# Tuning a helical minibinder against a translation initiation factor

The starting design is an 84-residue minibinder that lays its first and third helices against a translation initiation factor from an Elusimicrobiota bacterium.

Target sequence: MRDKRAGLVAGAPKKRTQTEPVRVSFRRGGKGSGLTLVEKLPMHPAGKEELLKKFKKRLGVGGTVKLGVLELQGDHRAFVKTELEASGYKVKTIG

Starting binder: SREEEKKILEELMDMVEFLQPRVYDGEFKENPERYLRIVNNLIYITKKMLEKSEYKKEKKYYRILLRQLEQAKEVILEEIKRQQ

Computed backbone of the complex, before any changes:
Amino acid sequence: MRDKRAGLVAGAPKKRTQTEPVRVSFRRGGKGSGLTLVEKLPMHPAGKEELLKKFKKRLGVGGTVKLGVLELQGDHRAFVKTELEASGYKVKTIG
Amino acid sequence: SREEEKKILEELMDMVEFLQPRVYDGEFKENPERYLRIVNNLIYITKKMLEKSEYKKEKKYYRILLRQLEQAKEVILEEIKRQQ
């Protein structure tokens, strides 16, 4: 009795076709700090905000969406790659 | 109607999704005034839709889009100032 949407929804309401992998990188800041950057997410702006909230809650860190790029405090490249691949995205990790 | 709003909202989301990486990656710097005009038009439309909408879900999305468009505008204006 469940429709196909219940079986296909992985948390992203609309997934666009990827022309390139999601890019996950780390930008070093001052004094040993830095940001994990998640670029080229193939989802609309509201979806990016929802994904950010999920990552912030799971990691217990700060973050923001800046011009469609997720910025998370600290180096979380491995976590982000794993979560995105589990959701069906192709991912390229830098560094 | 709500169906008309949904179509307009989808178009606004598409435009923002197209615009954001070009501002982030610096492609906009070749013609920042053109990007400013596009962003200002999208801000105007989004504000009008937010003012008119009677639907809670669509209003939430308009607010998200407006916030993201204002962020892009700030970056574009800084670049225009830098190029002077």

The binder's Met13, Val16, Tyr61, Ile64 and Leu65 gather around the target's Pro45 and Ala46, while its Gln20, Val23 and Tyr24 cover target Leu67. Salt bridges reach target Lys14, Arg16 and Glu49. All structures and binding effects here are a model's predictions, not measurements.

Each mutant changes the binder and is compared with the incumbent, the best design so far.

## Around target Leu67 and the rim

Asp14→Tyr + Val23→Thr + Ala72→Gly is predicted to be very harmful, and the model cannot place the mutant reliably. Tyrosine gives up a salt bridge to target Arg16, threonine brings a hydroxyl to target Leu67, and glycine tends to weaken helices. Any of these could contribute.

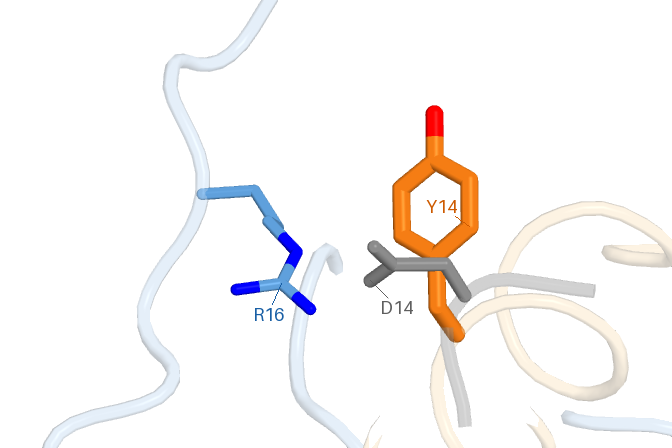
Asp14→Tyr beside target Arg16, with the old side chain gray, the new one orange and target residues blue. Dashes in these pictures mark polar contacts in a single prediction; only those that persist from model to model count as bonds in the text.

Gln71→Ile ranks far higher and becomes the incumbent. On helix 3, glutamine's hydrogen bonds to the backbone of target Val65 and Leu67 give way to a hydrophobic contact with Leu67. The binder also shifts: its Gln68 takes over bonding to the Val65 backbone, its Arg67 bonds to target Thr64, and its Asp25 escapes the like charge of target Glu39. The gain may owe as much to this reseating as to isoleucine's own contact.

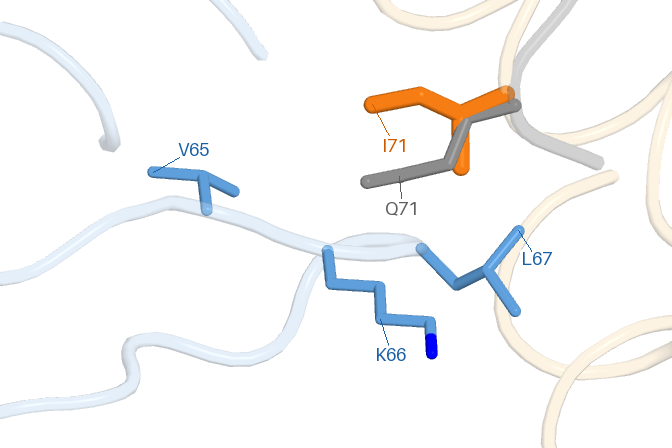
Gln71→Ile with target Val65, Lys66 and Leu67.

Lys6→Arg is predicted to be harmless, with no gain to justify keeping it. Lysine only grazes target Leu8, and arginine keeps the charge without finding a lasting partner.

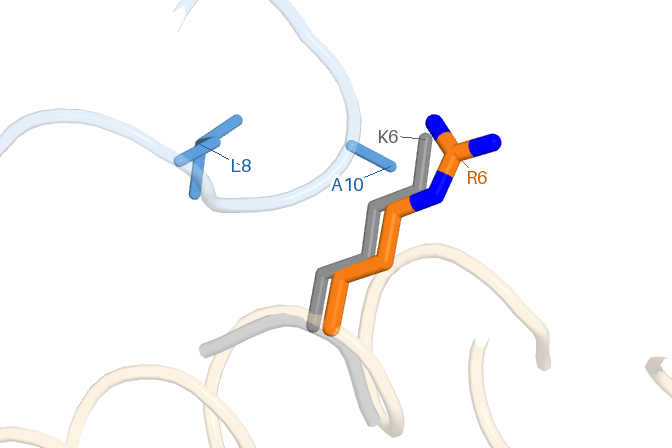
Lys6→Arg near target Leu8 and Ala10.

Gln20→Asp ranks far lower, with no dependable binding mode. Glutamine rests against target Leu67 and Gly68, and in this background a shorter, charged side chain seems a poor substitute.

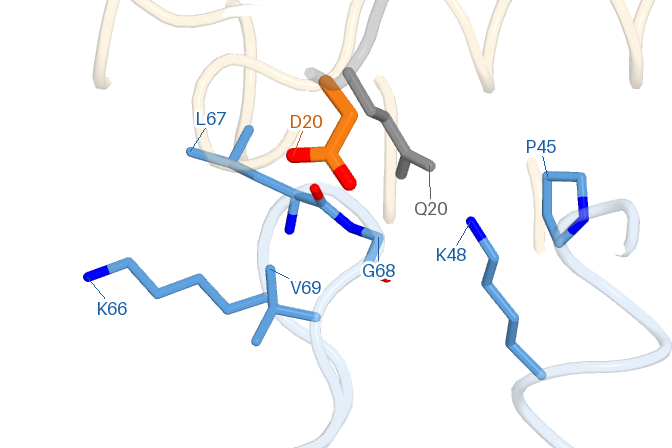
Gln20→Asp, overlaid on the earlier pose, near target Leu67 and Gly68.

Glu10→Lys + Gln20→Asp + Leu65→Ala is predicted to be strongly harmful, and its placement is uncertain too. It reverses a charge at the rim and trims a leucine that touches target Pro45, but Asp20 alone could account for the drop.

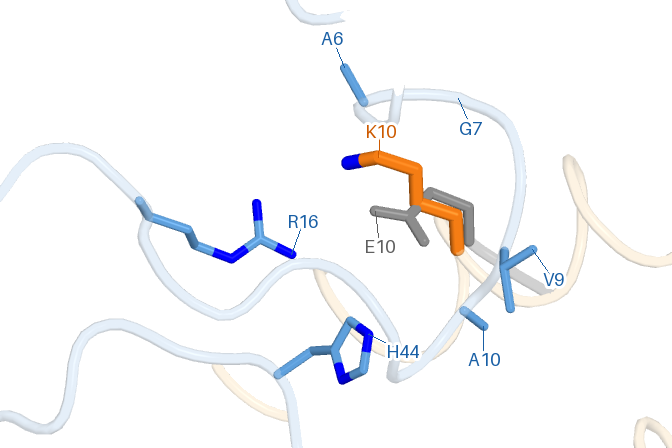
Glu10→Lys, overlaid on the earlier pose, near target Ala6, Val9 and His44.

With Gln20→Asp + Tyr24→His, the design again ranks far lower and has no reliable fit. Tyrosine spans target Glu39, Leu67 and Val69. Histidine offers a smaller, more polar ring, though its effect cannot be separated from that of Asp20.

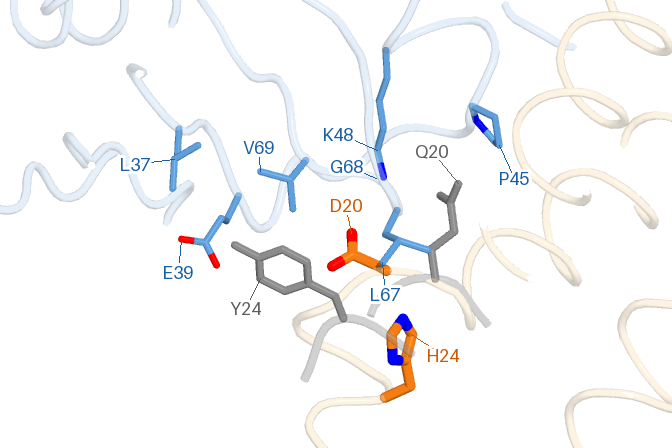
Gln20→Asp + Tyr24→His, overlaid on the earlier pose, with target Glu39, Leu67, Gly68 and Val69.

## Along helix 1 and across target Pro45

Glu17→Leu ranks about level, so the incumbent stays. A salt bridge to target Arg16 is exchanged for a nonpolar contact with target Met43, which suggests the bridge is replaceable.

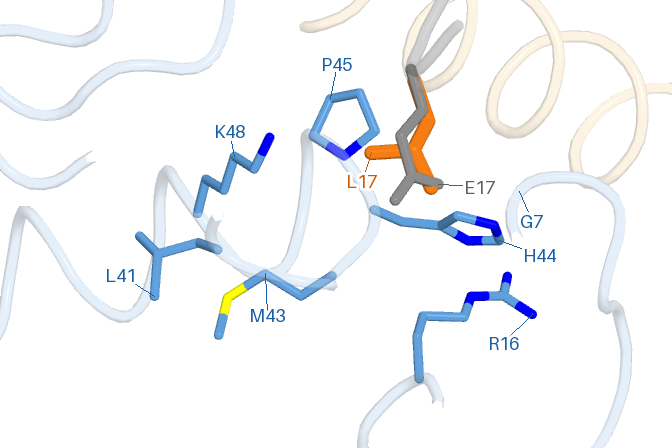
Glu17→Leu with target Arg16 and Met43.

Met13→Leu + Gln20→Asn + Gln68→Trp is predicted to do substantial harm, leaving the docking unresolved. All three original residues make contacts: methionine with target Ala10, His44, Pro45 and Ala46, Gln20 with target Leu67 and Gly68, and Gln68 with target Val65. Tryptophan may be too bulky, but the blame cannot be assigned.

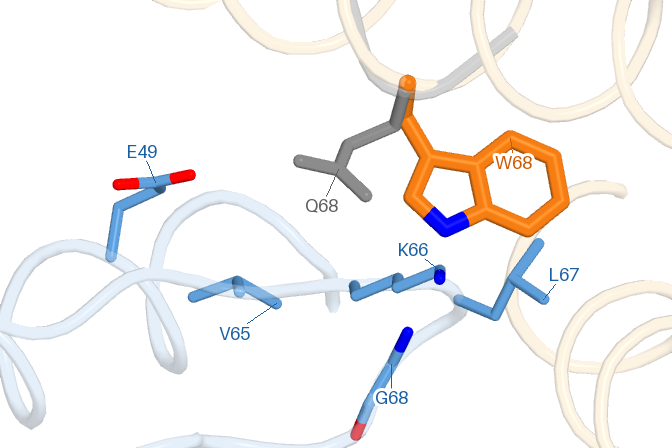
Gln68→Trp, overlaid on the earlier pose, near target Glu49 and Val65.

Met13→Leu + Tyr24→Lys ranks lower. Leucine keeps target His44 and Pro45 but loses Ala10 and Ala46. Lysine forms a salt bridge with target Glu39 and still touches Leu67 and Val69. The new charge pair apparently cannot make up for losing methionine's reach, tyrosine's broad ring, or both.

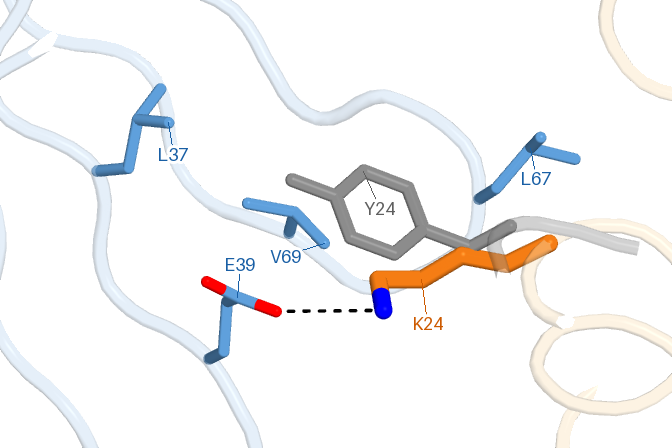
Tyr24→Lys with target Glu39, Leu67 and Val69.

Glu17→Gln + Tyr61→His ranks much lower, and the model settles on no trustworthy complex. Glutamine cannot form the salt bridge to target Arg16, and histidine replaces a ring lying against target Ala10 and Ala46. Since Leu17 does without that bridge, losing Tyr61 is the likelier cause, though it is not tested alone.

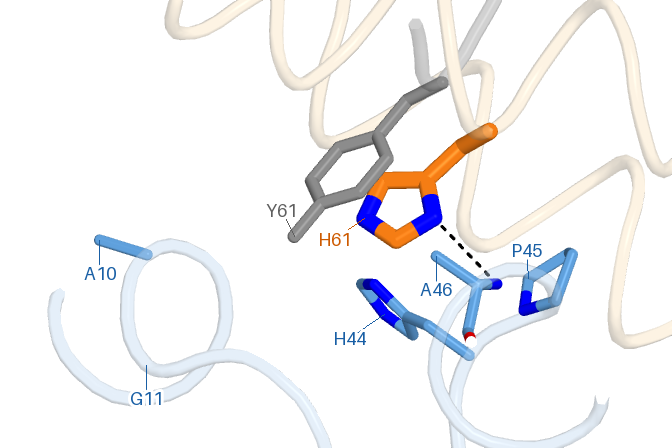
Tyr61→His with target Ala10, Pro45 and Ala46.

## The target's Leu67–Gly68 loop and Glu49

Gln20→Asp + Pro21→Glu is predicted to be helpful, and both changes carry forward. In a shifted pose, aspartate keeps the contacts with target Leu67 and Gly68 and adds a hydrogen bond to the Gly68 backbone, while binder Ile71 leaves Leu67.

Glu21 has no lasting target contact, yet it is all that separates this mutant from Asp20 alone. Proline lacks a backbone NH and distorts helices, so removing it may let helix 1 present the short aspartate at a better angle. Glu21 by itself is untested.

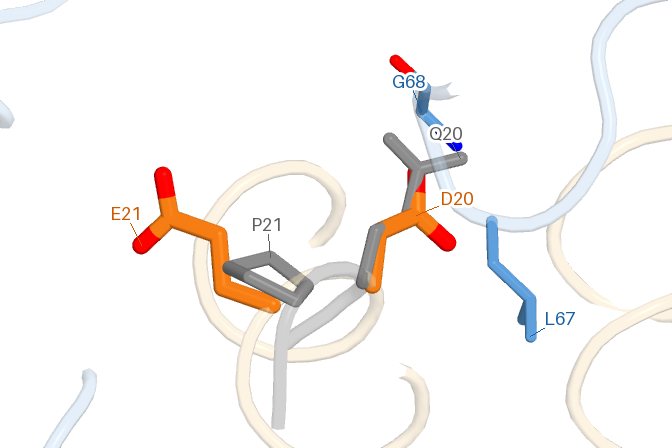
Gln20→Asp + Pro21→Glu with target Leu67 and Gly68, the old binder overlaid on the new pose.

Met13→Phe + Asp20→Glu + Gln68→His ranks lower. Phenylalanine adds target Ala46, and histidine touches target Pro45 and Val65 while hydrogen-bonding to Glu49. However, glutamate loses the bond to target Gly68, and as the pose moves, binder Val16 leaves Pro45 and binder Ile64 leaves Glu49. Local gains may be outweighed by a poorer overall fit.

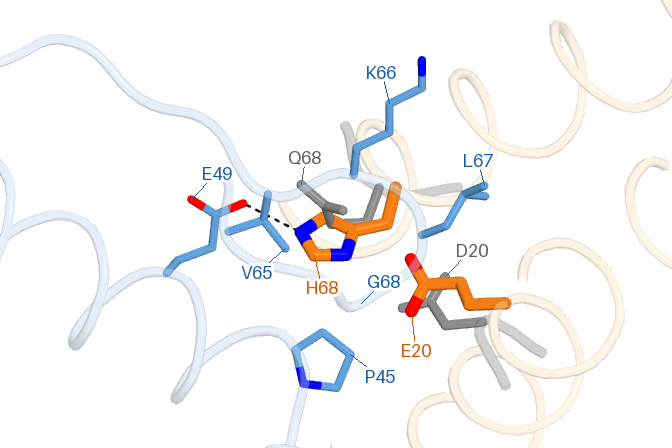
Gln68→His + Asp20→Glu with target Pro45, Glu49, Val65, Leu67 and Gly68.

Asp14→Met + Asp20→Leu + Val75→Gln is predicted to be very harmful. Methionine merely brushes target Ala12 and Pro13. Leucine and glutamine both meet target Leu67, but leucine's side chain cannot hydrogen-bond to Gly68. Binder Met13 and Val16 also lose target Pro45, which plausibly costs more than the new contacts return.

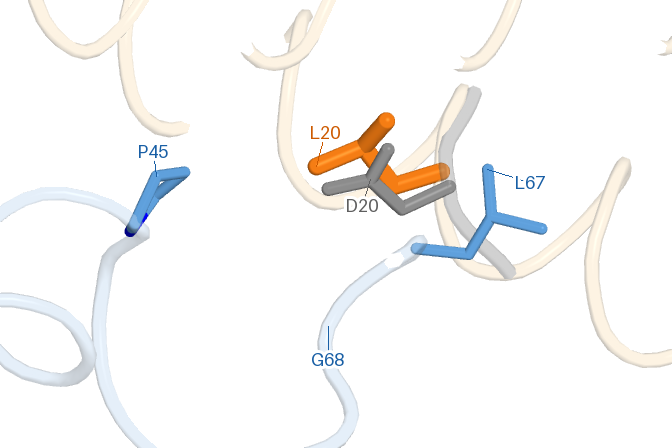
Asp20→Leu with target Pro45, Leu67 and Gly68.

Leu9→Val + Glu51→Ala + Gln68→His ranks higher and takes over as the incumbent. Positions 9 and 51 make no persistent target contact before or after. Histidine gives up glutamine's bond to the target Val65 backbone but still touches that residue, reaches Pro45 and hydrogen-bonds to Glu49. The pose shifts, with binder Met13 gaining target Ala46 and binder Ile64 gaining Pro45 and Ala46.

A ring that can both pack and donate a hydrogen bond suits this mixed surface. Still, His68 also appears in a lower-ranked mutant, and the other two changes could help indirectly.

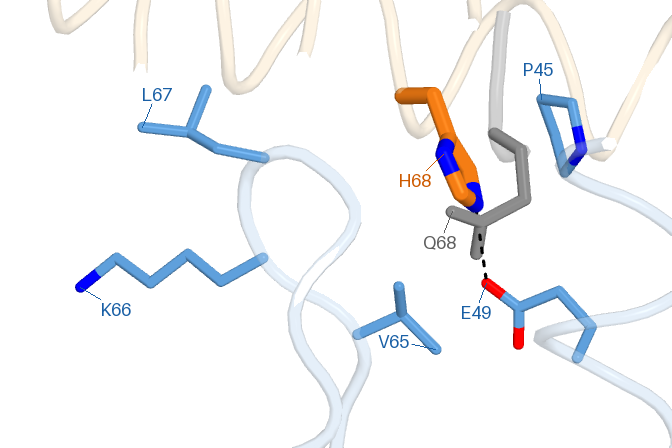
Gln68→His with target Pro45, Glu49 and Val65.

## The Pro45–Ala46 patch and its edges

Leu65→Ile + Arg67→Tyr + His68→Tyr ranks far lower and yields no credible placement. It alters two residues touching target Pro45 and replaces both polar partners of target Glu49, the arginine with its salt bridge and the histidine with its hydrogen bond. Two large, uncharged rings may suit that acidic spot poorly.

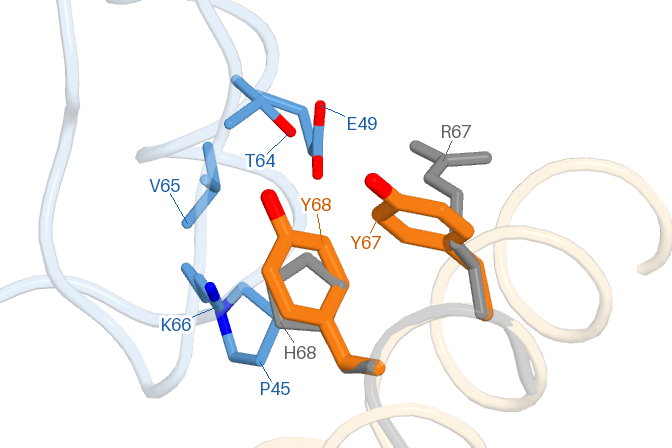
His68→Tyr + Arg67→Tyr, overlaid on the earlier pose, with target Pro45, Glu49 and Val65.

Met13→Phe + Tyr61→Ala + Val75→Ile is predicted to be severely harmful. Phenylalanine keeps methionine's partners and isoleucine reaches target Leu67, but alanine loses tyrosine's contacts with target Val9 and Ala46. Binder Ile64 also leaves target Glu49, and binder Leu65 leaves Pro45. The missing ring is a natural suspect, although the only other Phe13 mutant ranks lower as well.

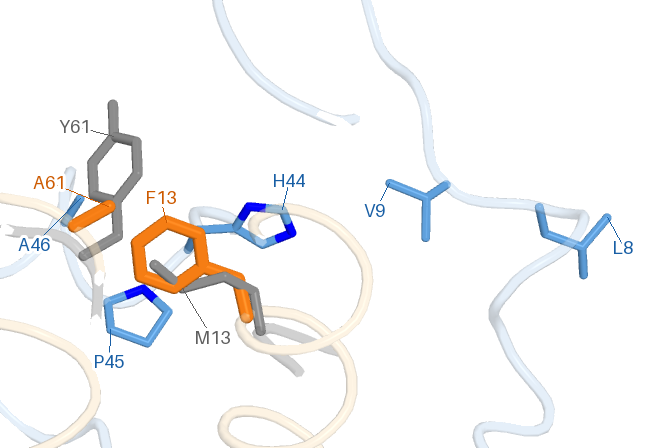
Met13→Phe + Tyr61→Ala with target Val9, His44, Pro45 and Ala46.

Glu10→Tyr is predicted to be harmless but is not kept. Glutamate only skims target Lys14 and His44, whereas tyrosine lies against His44, and binder Ile71 regains target Leu67. The contacts do not explain why no gain follows.

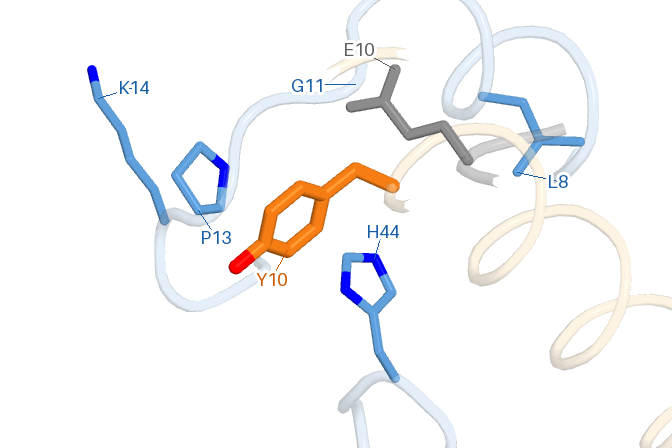
Glu10→Tyr with target Lys14 and His44.

Phe18→Met + Asp20→Glu + Ala72→Met ranks about the same, leaving the incumbent in place. Position 18 loses target Lys4, glutamate bonds to the target Gly68 backbone, and binder Met72 and Val75 settle against target Leu67. In the shifted pose, binder Ile64 loses target Glu49 and binder Leu65 loses Pro45, so gains and losses may cancel.

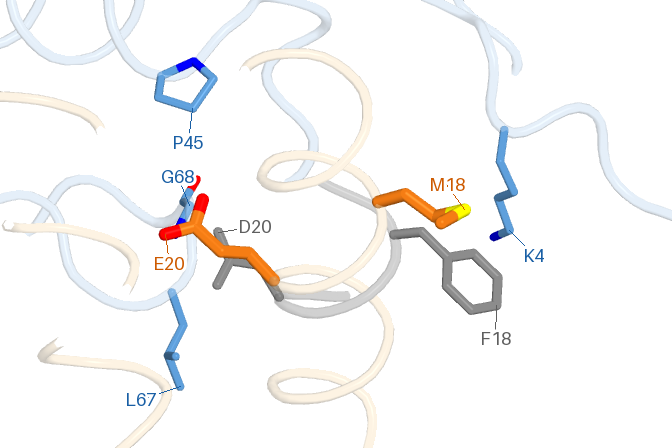
Asp20→Glu + Phe18→Met with target Lys4, Leu67 and Gly68.

## What this target wants

The best design carries Leu9→Val + Gln20→Asp + Pro21→Glu + Glu51→Ala + Gln68→His + Gln71→Ile. It ranks far higher than the start, and its interface is predicted with confidence.

Final binder: SREEEKKIVEELMDMVEFLDERVYDGEFKENPERYLRIVNNLIYITKKMLAKSEYKKEKKYYRILLRHLEIAKEVILEEIKRQQ

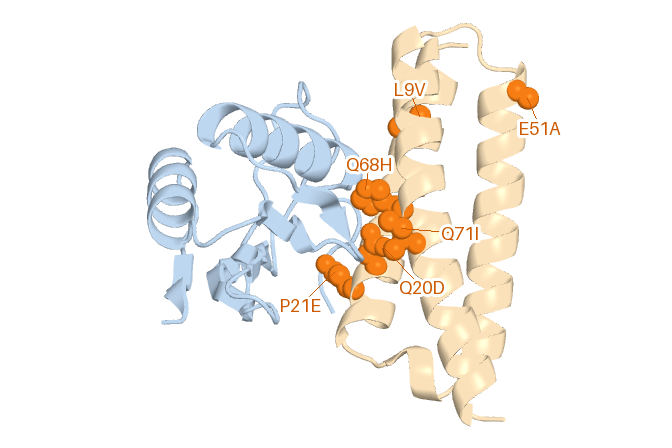
The final complex, with the target pale blue, the binder pale orange and side chains that differ from the start as orange spheres.

The predictions favor a hydrophobic cradle for target Pro45 and Ala46, built from the binder's Met13, Val16, Ile64, Leu65 and aromatic Tyr61. Binder Val23 and Tyr24 cover the second patch, around target Leu67. Target Glu49 is well served by a cation at binder position 67 and a compact, hydrogen-bonding ring at 68.

Beside target Gly68, a polar side chain is favored at binder position 20, with aspartate succeeding only once Pro21 is replaced. Isoleucine is preferred to glutamine at 71, though its contact with target Leu67 comes and goes. Binder positions 6, 10 and 17 tolerate the single changes tried.

The predictions argue against Asp20 next to Pro21 and, less firmly because the changes come in groups, against shrinking Tyr61, replacing Met13 or putting large aromatics at 67 and 68. Extra contact with target Leu67 brings no predicted gain when it comes with a looser hold on Pro45.